Researcher: The target is a PepSY domain-containing protein from Pseudomonadota: MKTLITLLTATALTATPALAQNKAAQKRAEQKAASEALARGEILPIVKVLEIATGIVPGDVLKVKLEREPFGFKYEVKILAKNGRVREVEIDARNGKLLKIEDD

The starting design is a minibinder of 63 residues: SDDDDDSEEDLRVLIRFMDRTERQIREAARQGGNDDRVEDIRQFMRLLAAQRKFVAAKIEEDA

Co-folded model of the target and the binder:
């Protein structure tokens, strides 16, 4: 009786590392899909997105993420504005449309 | 600028970002090499590299 309970507990512990690996694999698959969409011309190049974002918020680009959304892909551009504030410009990757501006 | 030169200017911009991002990776690795921030910066570098390849292919296509 005690031995069977111990085996079930050990099985639960091993499931936790597998869940973490699945999240990392999903992130890699999303990045690969984004790169393929760029190659097919389905999303704007990052340089065009940088021009759009810095035109809205002048400053130094700190980081860009390209994320999958239900509508397609979204670029998130973090910019250190000239006044020292960090702002995030979110842009629809297909058409360059401004989705949102947030303060960090 | 003329449309003919846009791809070459885009390539120069990408190289500048890649140089800066590589410096950021080295700095982050010194501070704590395995956190999520380092992985995010590496993913940004991969995005830049893929887009540099895309721009380089467009230059060759238009040549």
């Amino acid at each position: 009786m005690k031995t069977l309970i111990t085996l079930l507990t050990a099985t639960a512990l091993t499931a936790t590392p597998a869940l973490a690996q699945n999240k990392a694999a999903q992130k890699r698959a999303e990045q690969k899909a984004a790169s393929e969409a760029l190659a097919r011309g389905e999303i704007l190049p990052i340089v065009k997105v940088l021009e759009i974002a810095t035109g809205i918020v002048p400053g130094d680009v700190l980081k860009v993420k390209l994320e999958r959304e239900p509508f397609g892909f979204k670029y998130e551009v973090k910019i250190l504005a000239k006044n020292g504030r960090v702002r995030e410009v979110e842009i629809d990757a297909r058409n360059g449309k401004l989705l949102k501006i947030e303060d960090d | 600028s003329d449309d003919d030169d846009d791809s070459e200017e885009d390539l120069r911009v990408l190289i500048r970002f890649m140089d800066r991002t590589e410096r950021q990776i080295r700095e982050a690795a010194r501070q704590g090499g395995n956190d999520d921030r380092v992985e995010d910066i590496r993913q940004f570098m991969r995005l830049l590299a893929a887009q540099r390849k895309f721009v380089a292919a467009k230059i060759e296509e238009d040549a």

Where do the two meet?

Modeller: All the structures and binding effects here are computed, and none is measured. The site joins a largely nonpolar helical region of the target, including Leu38, Ala39, Ile46, Val47 and Leu50, with its loop residue Pro45 and its strand residues Val61 to Val64, Leu66 and Tyr75. The binder's first helix lies by target Val47 and Val61, and its second runs from target Lys63 past Ile46 to Ala39.

Researcher: Each trial is compared with the reference, the best design so far. The first substitution is Lys58→Met, in the binder's second helix, where lysine has no lasting contact with the target. What happens?

Modeller: It gives a predicted gain and becomes the reference. Methionine makes no stable contact either, so the contacts do not explain the improvement.

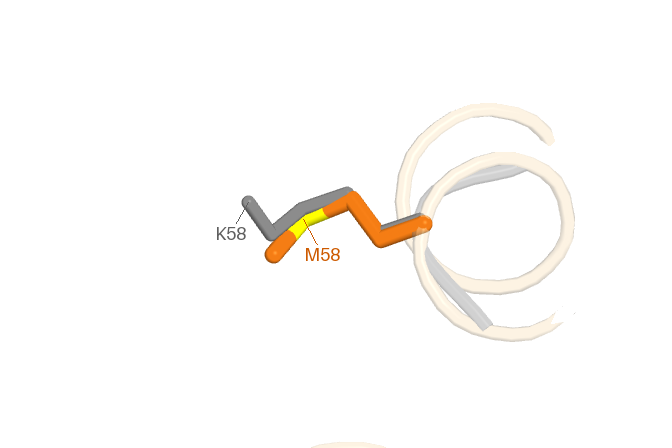
Binder Lys58→Met, with the old side chain gray and the new one orange; target residues are blue in close-ups, but none is near enough to appear here. The close-ups each come from a single predicted structure, whose polar contacts are dashed; the text follows the consensus of the predictions, so the two can differ.

Researcher: What about Asp10→Glu, Gln24→Glu and Phe54→Leu together? Binder Asp10 touches target Val47 near the like-charged Glu51, binder Gln24 grazes target Leu62, and binder Phe54 rests on target Leu38 and Ala39.

Modeller: The result is a large predicted loss. The binder can no longer be placed reliably, and the blame cannot be assigned to one substitution.

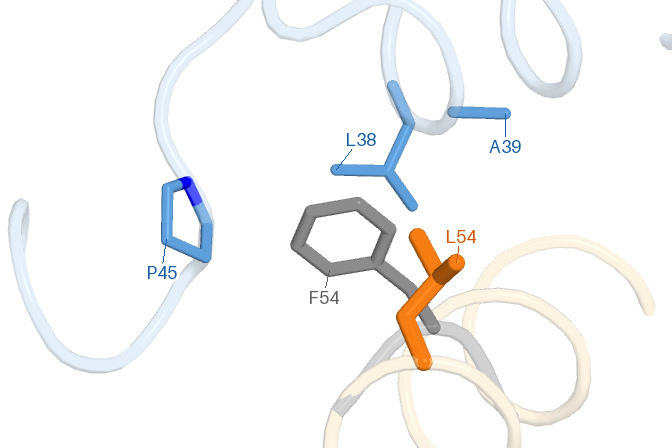
Binder Phe54→Leu beside target Leu38, Ala39 and Pro45.

Researcher: And Phe54→Val with Asp62→Ala? That replaces the same ring on target Leu38 and Ala39, plus a second-helix aspartate without a regular partner.

Modeller: This is a large predicted gain, and both substitutions are carried forward. Binder Val54 meets target Ser35, Leu38 and Ala39, and the pose shifts. Binder Leu14 moves from target Val47 to Pro45, binder Phe17 picks up target Val47 and Glu51, and binder Asp10 leaves both behind. A compact valine may let the helices settle differently and ease the charge repulsion, though neither substitution is tested alone.

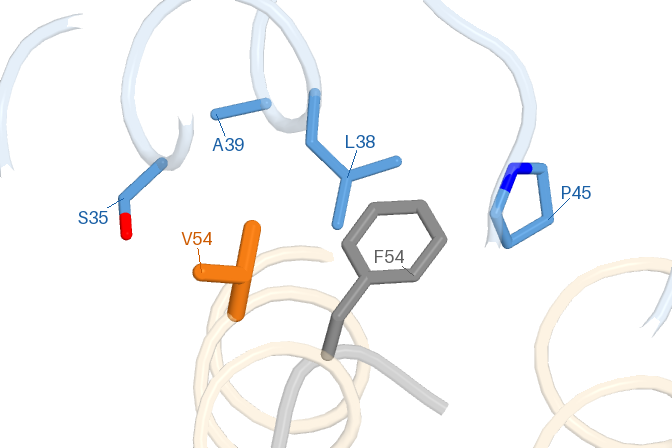
Binder Phe54→Val with target Ser35, Leu38, Ala39 and Pro45.

Researcher: Next come Asp10→Thr, Met18→Leu and Ala62→Leu. Of these binder residues, only Met18 in the first helix has a consistent partner, target Val47.

Modeller: The set is predicted to be strongly deleterious, leaving no dependable pose. Branched leucine might fit worse than flexible methionine, but the other changes could matter as much.

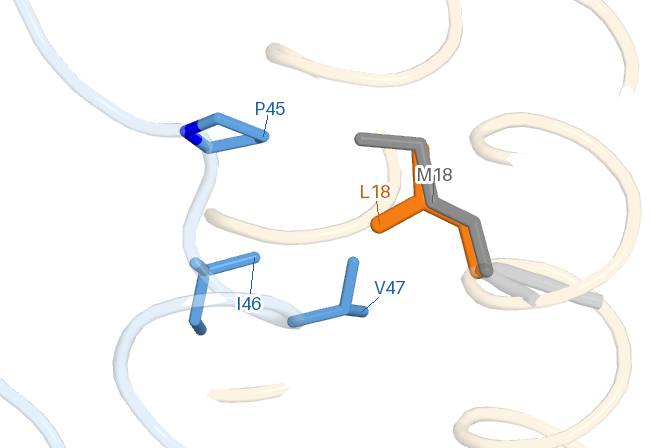
Binder Met18→Leu, overlaid on the earlier pose, near target Pro45, Ile46 and Val47.

Researcher: How does Thr21→Gly fare alone? This first-helix threonine also touches target Val47.

Modeller: It brings a large predicted loss. Glycine loses the contact and the binder shifts: its Asp10, Val13 and Leu14 now meet target Val47, while its Leu14 leaves target Pro45 and its Phe17 leaves target Val47 and Glu51. Threonine probably helps hold the helix in position, and glycine may also weaken the helix itself.

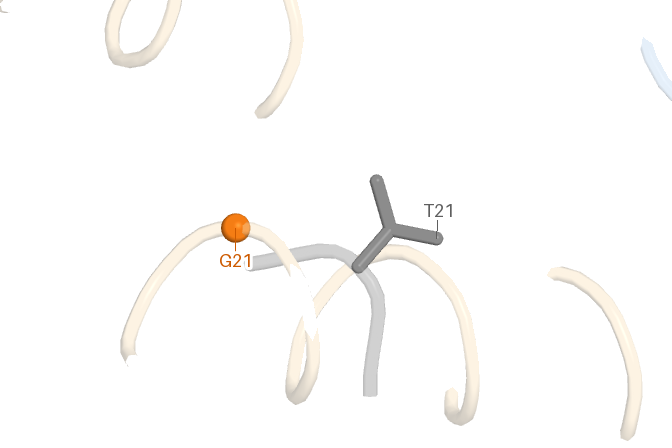
Binder Thr21→Gly, with the old binder overlaid on the new pose and no target residue close enough to draw.

Researcher: What of Met58→Phe? In the current reference, binder Met58 lies against target Ala39.

Modeller: A large loss is predicted, with no trustworthy placement of the binder. A rigid ring may be too bulky for a spot that accommodates a slender, flexible chain.

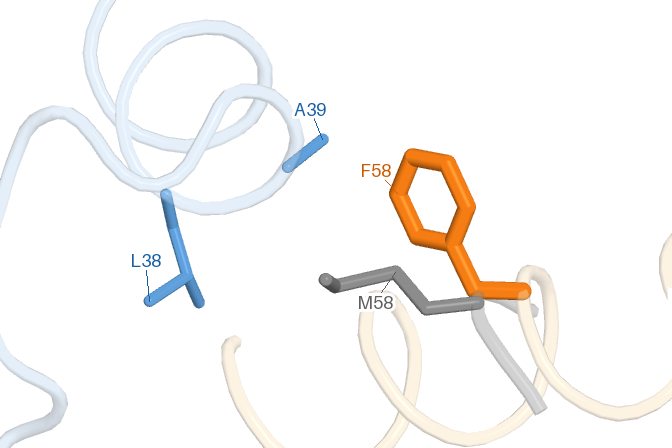
Binder Met58→Phe next to target Leu38 and Ala39.

Researcher: Take Leu14→Ala with Thr21→Val. In the first helix, the leucine touches target Pro45 and the threonine target Val47.

Modeller: Together they are predicted to be highly deleterious, and the pose becomes uncertain. Alanine may be too short to reach the proline, while valine removes a hydroxyl group. Their effects cannot be separated here.

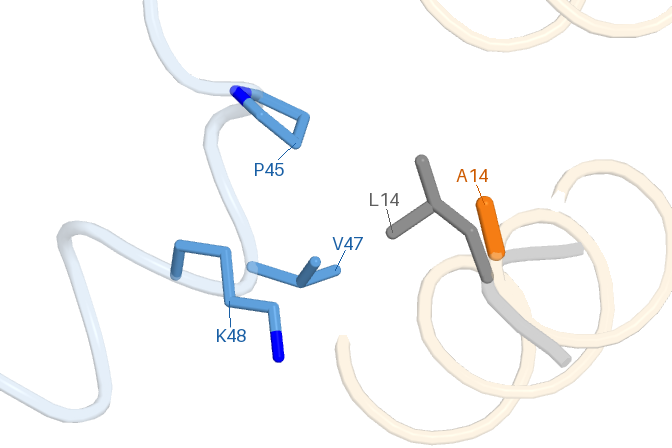
Binder Leu14→Ala with target Pro45, Val47 and Lys48.

Researcher: And Phe17→Arg, Asp40→Phe and Leu48→Ala? Binder Phe17 covers target Val47 and Glu51. On the binder's second helix, Asp40 forms a salt bridge with target Lys63, and Leu48 just brushes target Ile46 and Val47.

Modeller: That combination gives a large predicted loss, and no clear binding arrangement emerges. It puts a charge beside a nonpolar valine, removes a charge pair and shortens a hydrophobic side chain, any of which could hurt.

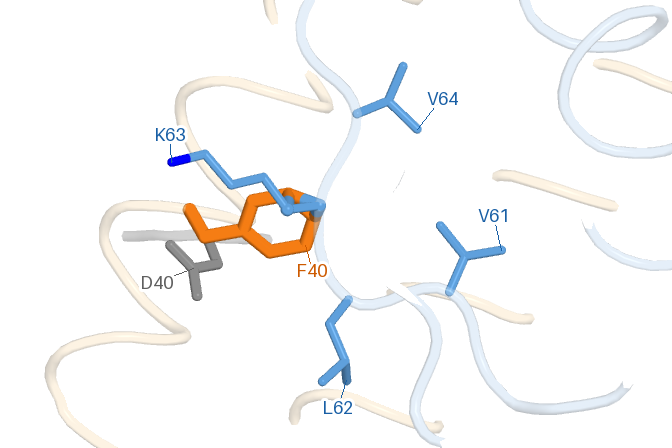
Binder Asp40→Phe by target Val61, Leu62, Lys63 and Val64.

Researcher: Now Leu14→Glu, Phe17→Met and Leu48→Ile. On the target, the old residues respectively touch Pro45, cover Val47 and Glu51, and skim Ile46 and Val47.

Modeller: The predicted loss is large. Binder Glu14 touches target Pro45, Val47 and Lys48, binder Met17 keeps the ring's partners, and binder Ile48 rests on target Ile46. However, binder Thr21 loses target Val47. Pressing a carboxylate against nonpolar residues may be costly despite the retained contacts, though this trial does not isolate that effect.

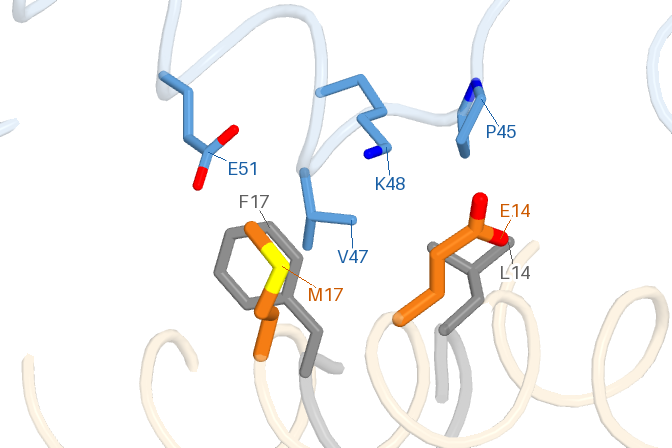
Binder Leu14→Glu and Phe17→Met with target Pro45, Val47, Lys48 and Glu51.

Researcher: What does Asp40→Tyr do by itself? The aspartate both lies against target Lys63 and pairs with its charge.

Modeller: It is predicted to be strongly deleterious. Tyrosine still touches the lysine, but the salt bridge is gone. This suggests that the negative charge matters more than contact alone, which also fits the earlier set with phenylalanine here.

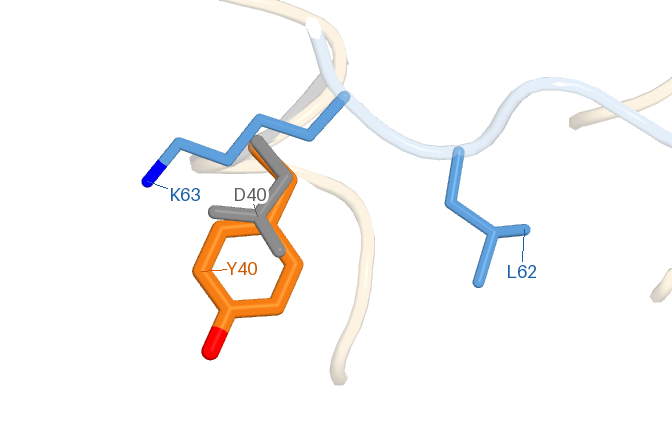
Binder Asp40→Tyr near target Leu62 and Lys63, with the old binder overlaid on the new pose.

Researcher: Consider Leu14→Val, Thr21→Leu and Leu47→Gly. The first two positions meet target Pro45 and Val47, while binder Leu47, in the second helix, sits against target Ile46 and Leu66.

Modeller: A large predicted loss follows, without a reliable pose. Glycine probably strips hydrophobic packing from the middle of the interface, but the two first-helix changes may contribute too.

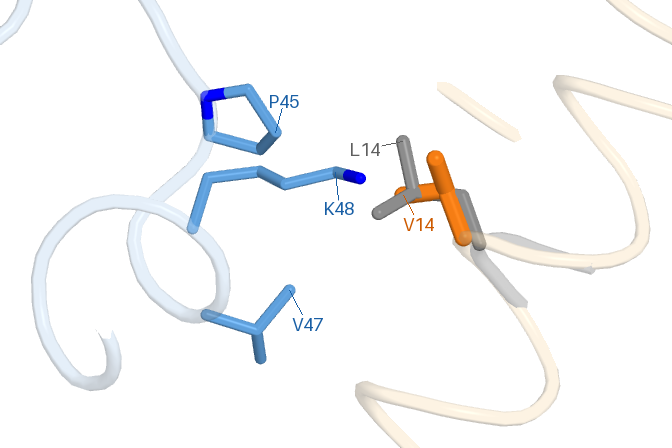
Binder Leu14→Val, overlaid on the earlier pose, with target Pro45, Val47 and Lys48.

Researcher: What about Met18→Arg, where the methionine rests on target Val47?

Modeller: The prediction is a large loss, and the binder's position is unresolved. Arginine's charge and bulk probably suit this nonpolar spot poorly. The set containing leucine here also lost, so shape may count alongside hydrophobicity.

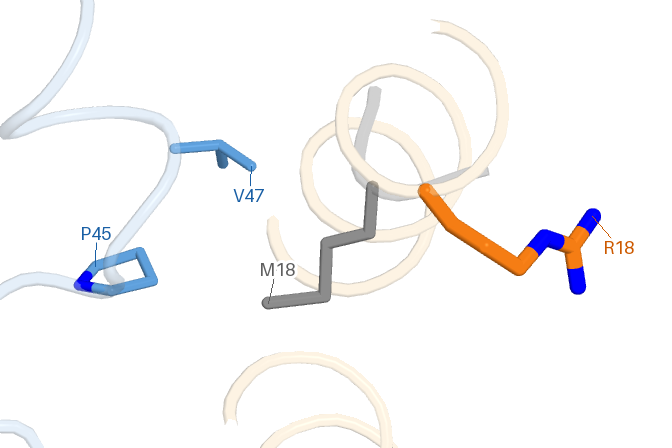
Binder Met18→Arg, overlaid on the earlier pose, beside target Pro45 and Val47.

Researcher: Then Phe44→Tyr, Leu48→Met and Gln51→Leu, all in the second helix. Binder Phe44 contacts target Ile46, Leu50, Val61 and Val64, and binder Leu48 grazes target Ile46 and Val47. Binder Gln51 nestles against target Leu38, Pro45 and Ile46, hydrogen bonding to the target's Ile46 backbone and Tyr75.

Modeller: These are predicted to be highly deleterious, with no convincing pose. Leucine cannot make glutamine's hydrogen bonds, and tyrosine brings a hydroxyl into nonpolar surroundings. Both are plausible causes.

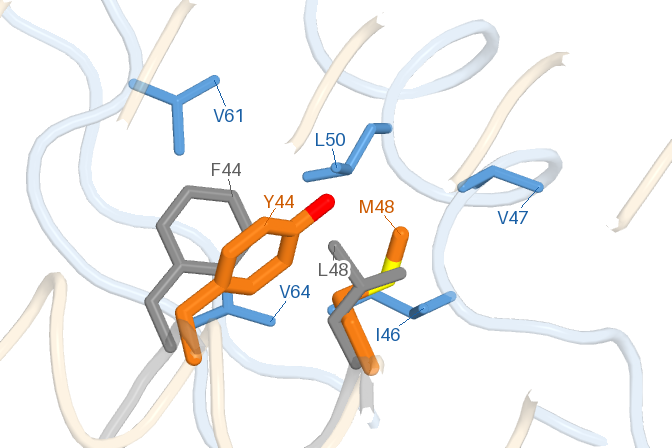
Binder Phe44→Tyr and Leu48→Met, overlaid on the earlier pose, with target Ile46, Val47, Leu50, Val61 and Val64.

Researcher: And Gln51→Phe alone, replacing that partner of the target's Ile46 backbone and Tyr75?

Modeller: It produces a large predicted loss and leaves the placement in doubt. The ring is bulkier and can make neither hydrogen bond. I infer that the position needs a polar group to satisfy the target groups it covers.

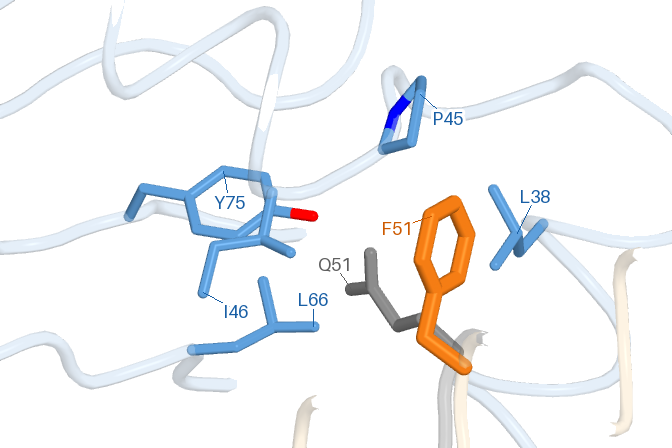
Binder Gln51→Phe, overlaid on the earlier pose, among target Leu38, Pro45, Ile46, Leu66 and Tyr75.

Researcher: How about Phe17→Tyr? The binder's ring lies over target Val47 and Glu51.

Modeller: It is predicted to be roughly neutral, so the reference keeps phenylalanine. Tyrosine stays on target Val47 and hydrogen bonds to target Glu51. That bond may merely replace bonds both groups would otherwise make with water.

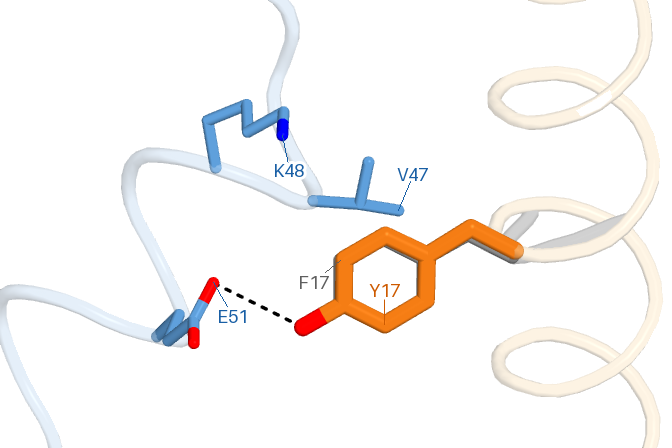
Binder Phe17→Tyr with target Val47, Lys48 and Glu51.

Researcher: Next are Phe44→Ile, Ala50→Arg and Lys53→Arg. Binder Phe44 touches target Ile46, Leu50, Val61 and Val64, while the other two, also in the second helix, have no persistent partners.

Modeller: The trio is predicted to be beneficial and becomes the reference. Binder Ile44 lies on target Lys63 and Val64, binder Arg50 reaches target Gln31, and binder Arg53 has no regular contact. Binder Leu48 also settles onto target Ile46, while binder Phe17 loses target Glu51. Repacking or the added reach could explain the gain, but no single substitution can be credited.

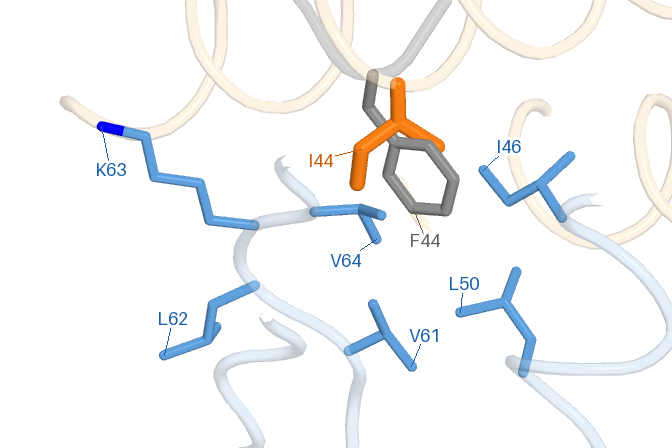
Binder Phe44→Ile with target Ile46, Leu50 and Val61 through Val64.

Researcher: What happens with Leu14→Gly, where the leucine leans on target Pro45?

Modeller: There is a large predicted loss, and no well-defined pose. Removing the side chain probably costs both the proline contact and some helix stability. The sets with alanine, glutamate or valine here also lost, consistent with a need for leucine's nonpolar reach.

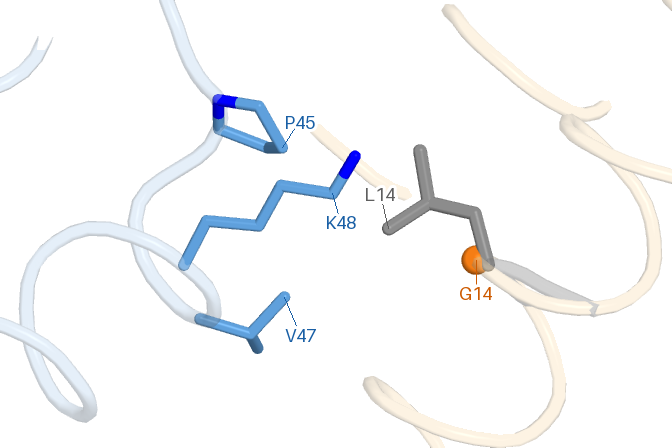
Binder Leu14→Gly, overlaid on the earlier pose, near target Pro45, Val47 and Lys48.

Researcher: Which design is best overall?

Modeller: The one carrying Phe44→Ile, Ala50→Arg, Lys53→Arg, Phe54→Val, Lys58→Met and Asp62→Ala. It shows a large predicted gain over the start, with a confidently modelled interface. Its sequence is: SDDDDDSEEDLRVLIRFMDRTERQIREAARQGGNDDRVEDIRQIMRLLARQRRVVAAMIEEAA

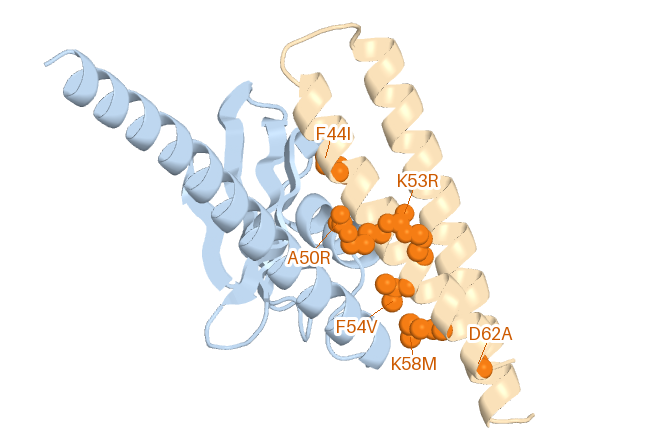
The final complex, with the target pale blue, the binder pale orange and side chains that differ from the start as orange spheres.

Researcher: So what does this target want from a binder?

Modeller: The predictions favor fitted nonpolar packing around specific polar anchors. On the binder's first helix, that means Leu14 on target Pro45, with Met18, Thr21 and a phenylalanine or tyrosine at 17 around target Val47. On the second, they favor Asp40 paired with target Lys63, and Gln51 hydrogen bonded to the target's Ile46 backbone and Tyr75.

Between those anchors, binder Ile44, Leu47 and Leu48 cover target Val64, Leu66 and Ile46. Beyond them, the binder's compact Val54 and flexible Met58 meet target Ala39, and its Arg50 reaches target Gln31. Support for positions 44, 47, 48, 50 and 54 comes only from combined substitutions.

The predictions argue against glycine at binder positions 14 or 21, arginine at 18, and aromatic replacements for the charge at 40, the amide at 51 or the slender chain at 58.